# Designing a minibinder against Paracoccus CdiI

The starting design was a helical minibinder of 93 residues, set against the ribonuclease toxin immunity protein CdiI from Paracoccus.

Target sequence: MRNRIELPDSMYPIQSFFNSLRERDFLDALDSFAQGCGFSIEGASCSFPVNLSEDLGGREDQYGYIEFWTYSGNQEVRVSFPDFMTFLGTAADNEIAYDPKMQSRIEEKMLAISEKVKGMEDRYRKAHGVIT

Starting design: MEELIRRIAAVLVKNKDRLAELTGRAEARYPPHGDAYRELRAAVEADDGERVLELLIELQNQVPGIGPIQKALAKQDPEFNELMAEFWERARQ

Computed backbone of the complex, before any changes:
């Protein structure tokens, strides 16, 4: 495991997801997020609205959150789109600190992810009559 | 570890109907990965719980629907959830 983020026990699925990613898996996860899809690894997952729609049914735009899950205690944690970007940003910053030569690649992917996640939030708000 | 794997395999066989349903939904969603889903379905139909477990572990990082299958099963069967949590705890050591 690599220490990309440190969180309280109540947020363990988020910490478990980001810290269980091996070096190559972290970039693969960013690529998946940039496509608007979640990512799953050994005993943990990060589900985007498209994944939640596939798993639970309904439309993608009915999901106003991203869900982290792990086998440990059958626990899931649901986070807002802005909070997801905050957690992801922390993990990305720590990955860059560990491997500085990856900075531009990671930053490019982070911009793409930010656009996708903003789009998810906008569609959710529109579907629920919230335009701000 | 071998006994833990045998217990997980037994729980996977116990849940074969749900696994078949979830595998079929994922196969329909992800046609480019059809060979992986056919292999998983064959193991489920054969009651080969150890092979099912092996495929779930091997494919979860390569095939998009595999993680969701595990998550759905863990929510429905607390025994599966607890055994898999123990499995991954041991595997990480």
């Amino acid at each position: 495991m690599r220490n990309r983020i440190e969180l309280p026990d109540s947020m363990y699925p988020i910490q478990s997801f980001f810290n269980s990613l091996r070096e190559r898996d972290f970039l693969d996860a960013l690529d998946s997020f940039a496509q608007g899809c979640g990512f799953s690894i050994e005993g943990a997952s990060c589900s985007f609205p498209v994944n939640l729609s596939e798993d639970l049914g309904g439309r993608e735009d009915q999901y106003g959150y991203i869900e982290f899950w792990t086998y440990s205690g059958n626990q899931e944690v649901r986070v807002s789109f802005p909070d997801f970007m905050t957690f992801l940003g922390t993990a990305a910053d720590n990955e860059i600190a560990y491997d500085p030569k990856m900075q531009s690649r990671i930053e490019e992917k982070m911009l793409a992810i930010s656009e996708k996640v903003k789009g998810m939030e906008d569609r959710y708000r529109k579907a629920h009559g919230v335009i701000t | 570890m071998e006994e833990l794997i045998r217990r997980i395999a037994a729980v996977l066989v116990k849940n074969k109907d749900r696994l078949a349903e979830l595998t079929g939904r994922a196969e329909a969603r992800y046609p480019p990965h059809g060979d992986a889903y056919r292999e998983l379905r064959a193991a489920v139909e054969a009651d080969d719980g150890e092979r099912v477990l092996e495929l779930l572990i091997e494919l979860q990082n390569q095939v998009p629907g595999i993680g969701p299958i595990q998550k759905a099963l863990a929510k429905q069967d607390p025994e599966f959830n607890e055994l898999m949590a123990e499995f991954w705890e041991r595997a990480r050591q």

All structures and binding outcomes described here were computed rather than measured.

The binder's fourth and fifth helices surrounded target Y71, with A74, F80, M84, A85 and W88 packed against it and Q70 and N81 supplying hydrogen bonds. Binder K71 and K75 formed salt bridges with target E67 and E76, respectively. Elsewhere, binder N61 rested on target I41, while binder R29 and Y30 engaged target E54. Each trial was made from, and compared with, the best design so far, called the working design.

Trial 1. Q60Y + P68N + N81L + A85Y scored below the starting design. No reliable bound arrangement emerged, so the new contacts were unknown. In helix 5, leucine could not reproduce a side-chain hydrogen bond from N81 to the backbone of target Y71, and tyrosine may have been too large for the space A85 occupied.

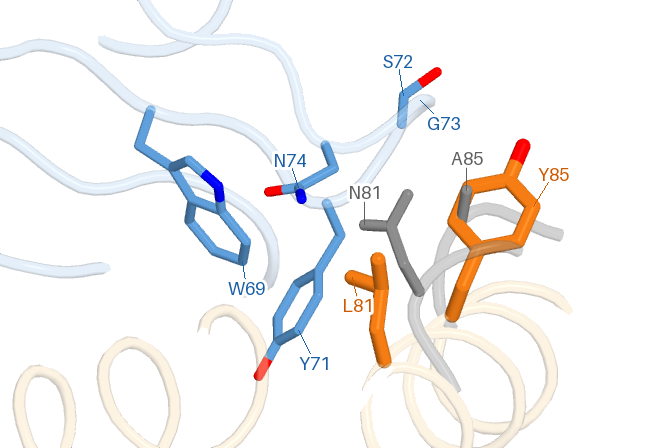
Binder N81L + A85Y near target W69, Y71 and N74, with old side chains in gray, new ones in orange and target residues in blue. The close-ups each come from a single predicted structure, whose polar contacts are dashed; the description keeps to bonds found in a majority of the models.

Trial 2. R25K + Q60E was expected to enhance affinity greatly and became the working design. In helix 3, Q60 had only grazed the target, whereas E60 packed against target I41 and hydrogen-bonded to the backbone of target E42. A carboxylate accepts hydrogen bonds well from backbone amides, which may explain why an acid suited this spot beside another acid. In helix 1, K25 reached target D55, where R25 had made no lasting contact. Binder L22 also gained target L56, while binder R29 left target E54 for V50 and G57. Neither replacement was tested alone.

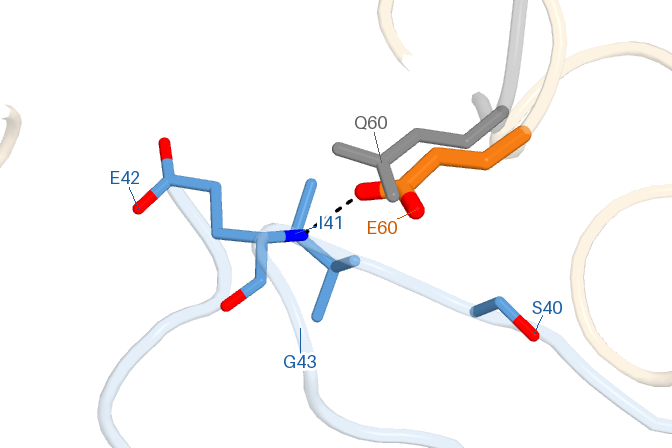
Binder Q60E beside target S40, I41, E42 and G43.

Trial 3. For K25R + N61S + K75R, the predicted effect was negative. Binder R75 formed salt bridges with target D55, E67 and E76, but gave up the lysine's contacts with target N74 and approached the like charge of target R78. Binder S61 lost target I41, and R25 bonded to the backbone of target E54 as helix 1 lost its packing against target D55, L56 and G57. The extra salt bridges apparently did not compensate.

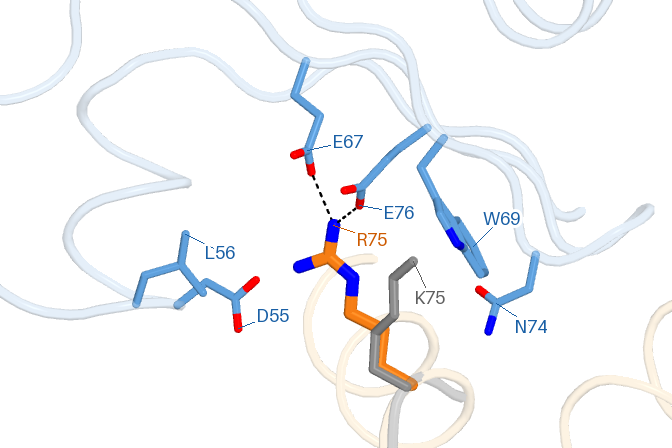
Binder K75R with target D55, E67, N74 and E76.

Trial 4. R29V + N61S + G65N scored above the working design and was carried forward. Loop residue G65 had made no persistent contact, but N65 hydrogen-bonded to target N51 and to the backbone of target L56, and packed against that leucine. Binder V29 stayed against target G57 without the arginine's hydrogen bonds, and S61 kept target F39 but lost I41. Since those two replacements shed contacts, N65 was the likeliest source of the gain, though it was not isolated.

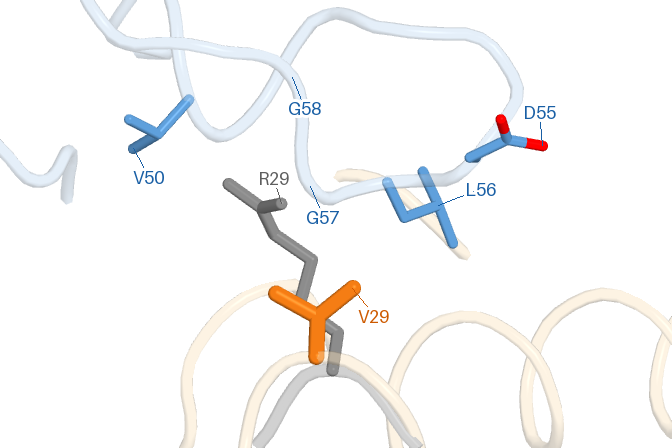
Binder R29V near target V50, G57 and G58.

Trial 5. A26H + F80M scored about level with the working design and was not kept. Binder H26 and V29 met target E54, and Y30 gained target C37 and N51, but L22 and K25 lost target L56 and D55. In helix 5, M80 only brushed target Y71, against which the phenylalanine had packed. Gains and losses seemed to cancel.

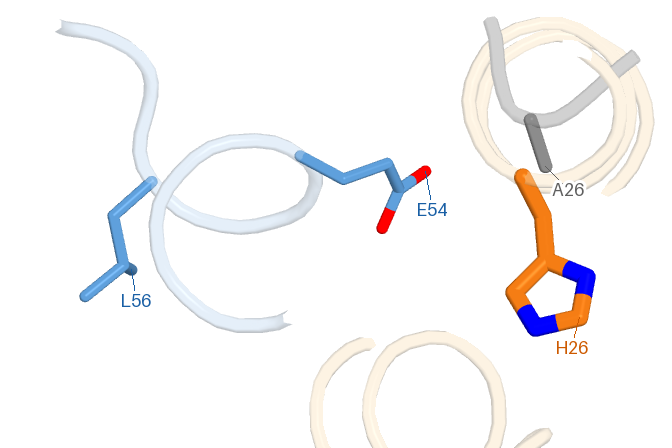
Binder A26H with target E54 and L56.

Trial 6. E60Y + G67L + A74F was expected to reduce affinity sharply. The variant could not be placed on the target with confidence. Tyrosine removed the E60 carboxylate, which by now bonded to the backbones of both target E42 and G43. In helix 4, G67 had lain near target S40 and A74 against target W69 and Y71, so larger side chains may have crowded the interface.

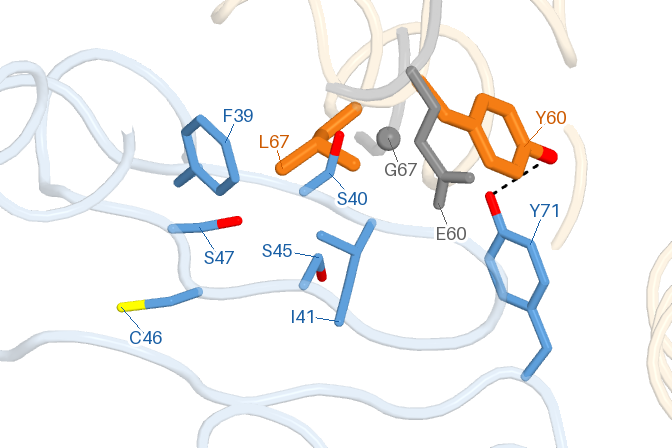
Binder E60Y + G67L near target F39, S40, I41 and S45.

Trial 7. L22E + V29M + K75R + M84I scored far below the working design, and its binding position was uncertain. L22E put a charge where leucine had made a hydrophobic contact with target L56, a plausible penalty. The other replacements altered residues that had touched target G57, N74, E76 and Y71, so the cause could not be assigned.

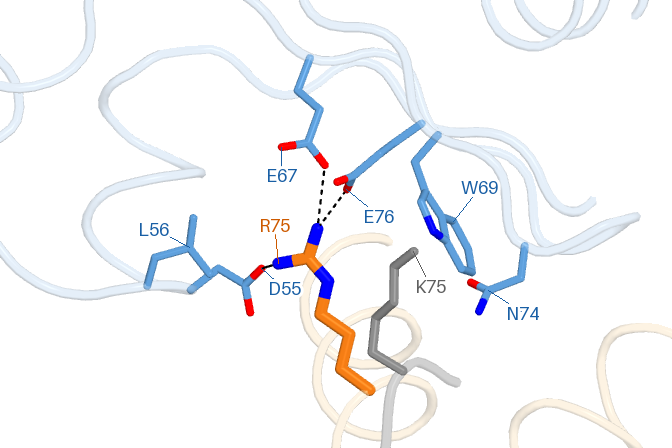
Binder K75R beside target E67, W69, N74 and E76.

Trial 8. The predicted effect of L22G + G67R + K75R + N81E was strongly negative. Binder R67 gained a hydrogen bond to target S40, but G22 lost target L56, R75 lost target N74, and E81 lacked the asparagine's bond to the backbone of target Y71. The binder shifted, and its K25 and V29 also lost their partners. Removing the leucine may have helped loosen helix 1 from the target.

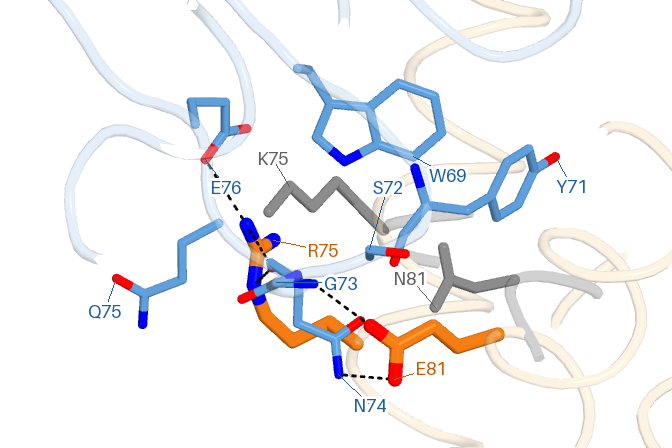
Binder N81E + K75R with target Y71, N74 and E76.

Trial 9. V29H + E60Y + A85I + W88Q scored far below the working design. Binder Y60 lay against target I41 and E42 without the glutamate's backbone hydrogen bonds. Binder Q88 bonded to the backbone of target E42 but lost the tryptophan's broad packing over E42 and G43, and contacts with target N74 thinned. These losses probably outweighed the added contact of I85 with target S72, while H29 simply kept target G57.

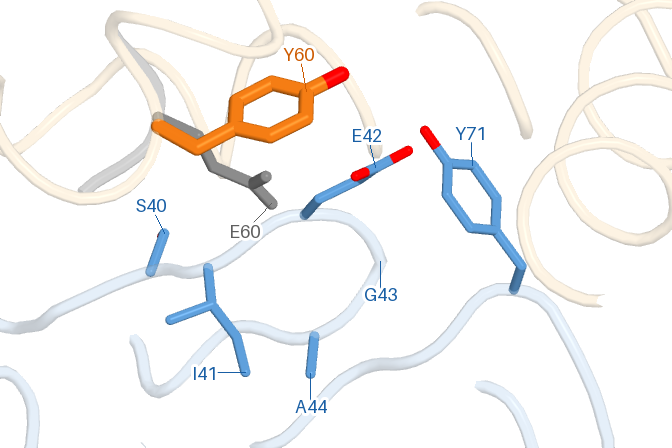
Binder E60Y beside target I41, E42 and G43.

Trial 10. N65Q + Q70I was expected to reduce affinity greatly. Binder Q65, one methylene longer than asparagine, kept the bond to the backbone of target L56 but lost target N51. Binder I70 still touched target Y71 but had no polar side chain to bond with it. Binder E60, K75 and F80 lost contacts too, suggesting that the original polar pair helped position the wider interface.

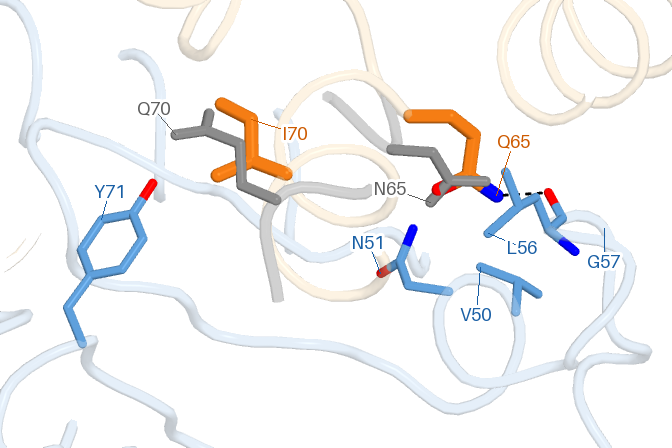
Binder N65Q + Q70I with target N51, L56 and Y71.

Trial 11. E60Q + N65L + Q70E had a negative predicted effect. Neutral Q60 retained the backbone bond to target E42 but not to G43, and L65 touched target N51 without hydrogen bonding. Binder E70 preserved the glutamine's contacts with target Y71, which pointed toward positions 60 and 65 as the likelier causes.

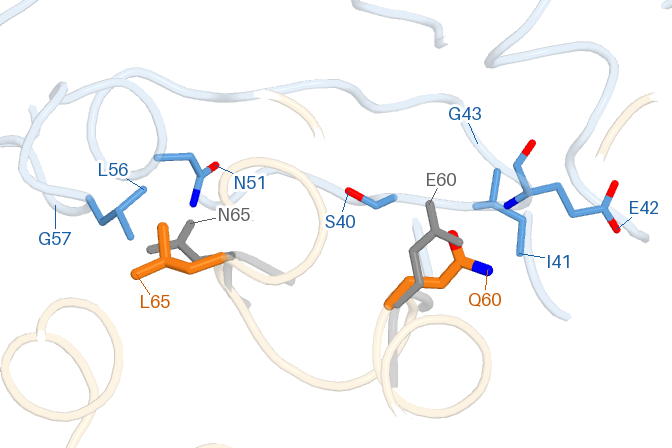
Binder E60Q + N65L near target E42, G43, N51 and L56.

Trial 12. E60T + Q70K + K75T + W88R scored far below the working design and gave no dependable model of the complex. Threonine was probably too short to replace E60 at the target backbone, and could not replace the salt bridge from K75 to target E76. Positive charges also took the places of Q70 and W88, both neighbors of target Y71.

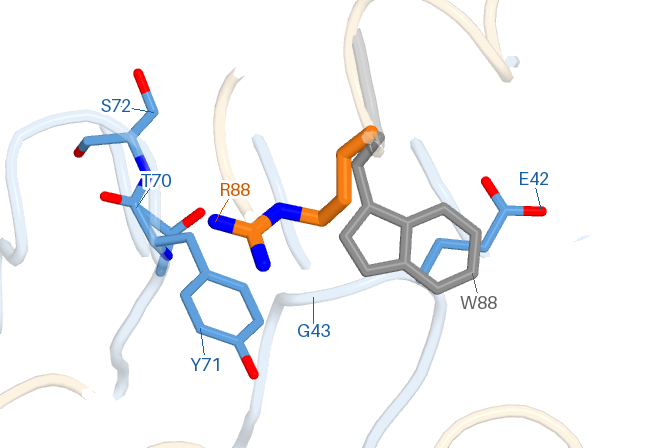
Binder W88R, overlaid on the earlier design's pose, near target E42, G43 and Y71.

Trial 13. N65L + N81A was expected to reduce affinity. Binder L65 packed against target L56 but lost the asparagine's hydrogen bonds. Binder A81 touched target N74 without reaching Y71, and K75 lost a hydrogen bond to target N74. Nonpolar packing seemed a poor substitute for the lost bonds, although the two replacements were not separated.

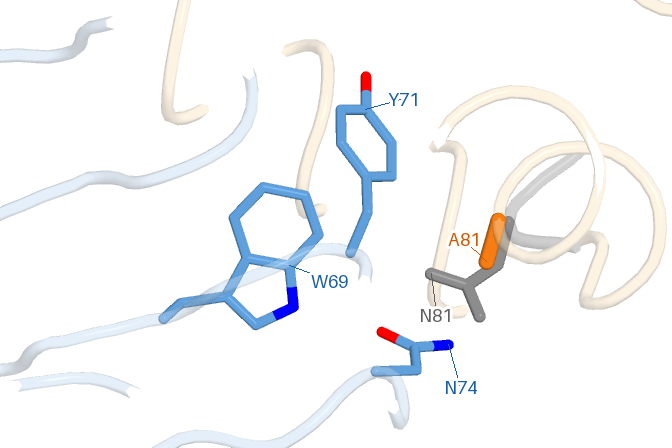
Binder N81A with target W69, Y71 and N74.

Trial 14. For I69L + F80Y, the predicted effect was neutral, and the working design stood. Binder L69 drew back from target L56, while Y80 packed against target Y71 as phenylalanine had. Both conservative replacements appeared to be tolerated.

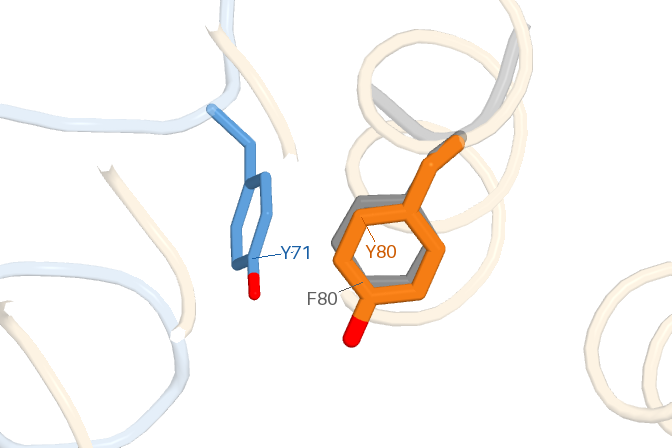
Binder F80Y beside target Y71.

Trial 15. A20L + Y30F + N65G + K75Q scored far below the working design. Glycine erased the contacts of N65 with target N51 and L56, and uncharged Q75 only skimmed target N74 and E76, losing the lysine's hydrogen bonds and salt bridge. These were the probable causes, since binder positions 20 and 30 made little or no contact before or after.

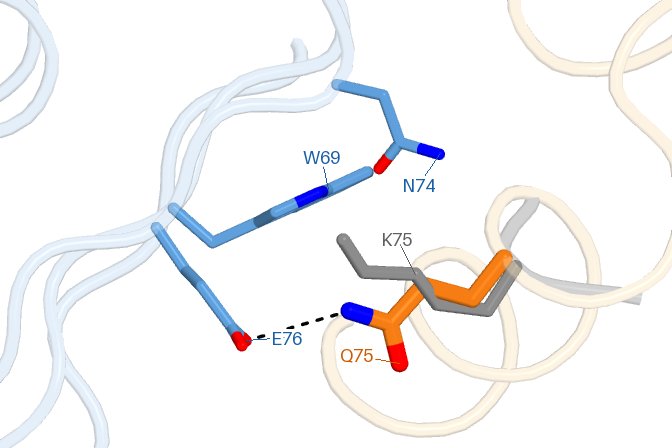
Binder K75Q near target W69, N74 and E76.

Trial 16. Y30F + A72V + N81A + A91V had a positive predicted effect and became the working design. Loop residue F30 settled against target C37 and V50, which tyrosine had only grazed, and V72 in helix 4 reached target L56, which alanine had not. Binder V91 stayed off the interface. The added hydrophobic packing apparently outweighed the hydrogen bonds lost from binder positions 81, 65 and 75 to target Y71, L56 and N74, respectively. Binder F30 had not packed this way in trial 15, so its fit seemed to depend on its neighbors.

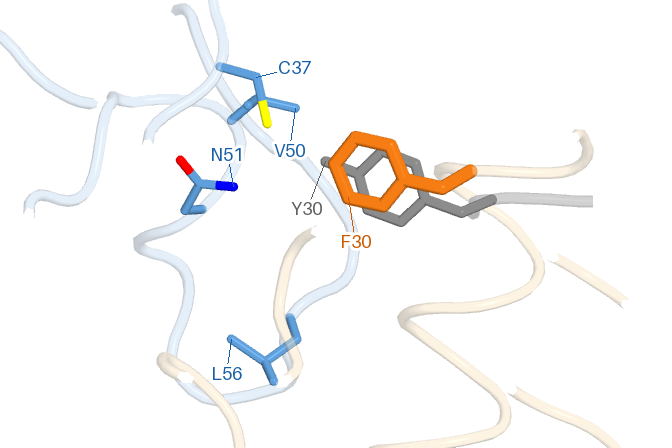
Binder Y30F with target C37, V50, N51 and L56.

Trial 17. E60R + Q70E + K71E + K75F was expected to reduce affinity severely, and no trustworthy placement was found. K71E put a negative charge where lysine had paired with target E67, K75F removed the partner of target E76, and E60R replaced a hydrogen-bond acceptor with a long cation. Repulsion and lost polar contacts probably both contributed.

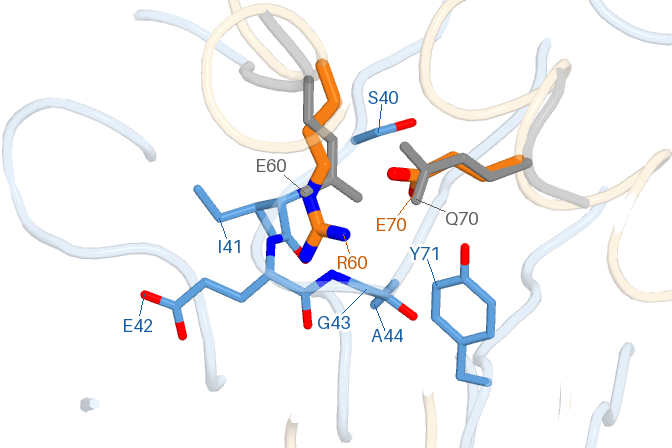
Binder E60R + Q70E, overlaid on the earlier design's pose, near target I41, E42, G43 and Y71.

The best design came from trial 16 and carried R25K + R29V + Y30F + Q60E + N61S + G65N + A72V + N81A + A91V. It scored far above the starting design, and its interface was predicted with confidence.

Final design: MEELIRRIAAVLVKNKDRLAELTGKAEAVFPPHGDAYRELRAAVEADDGERVLELLIELESQVPNIGPIQKVLAKQDPEFAELMAEFWERVRQ

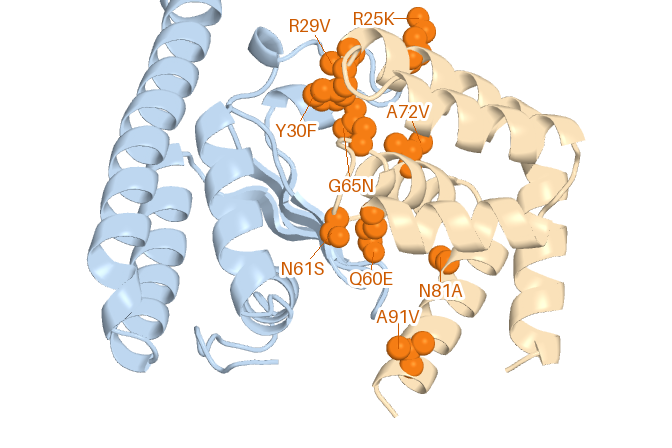
The final complex, with the target in pale blue, the binder in pale orange and side chains that differ from the start as orange spheres.

Because replacements were always made in groups, the preferences at single positions remained inferences. The predictions favored a glutamate at binder position 60, facing the backbone of target E42 and G43, and an asparagine at 65, bonded to target N51. They also favored keeping lysines at 71 and 75, opposite target E67 and E76. Every variant that replaced binder E60, N65 or K75 scored lower, even with a close chemical relative.

Around these polar anchors, the predictions favored nonpolar packing: binder L22, P68, I69 and V72 around target L56, binder F30 against target C37 and V50, and a compact V29 against target G57 and G58. Target Y71 was best enclosed by the binder's small A74 and A85, its larger F80, M84 and W88, and a hydrogen-bonding Q70. Binder positions 69 and 80 tolerated similar side chains, and N81 could be spared. The predictions disfavored combinations that put bulk at binder positions 67, 74 or 85, removed L22 or W88, or took away the positive charges facing the target's glutamates.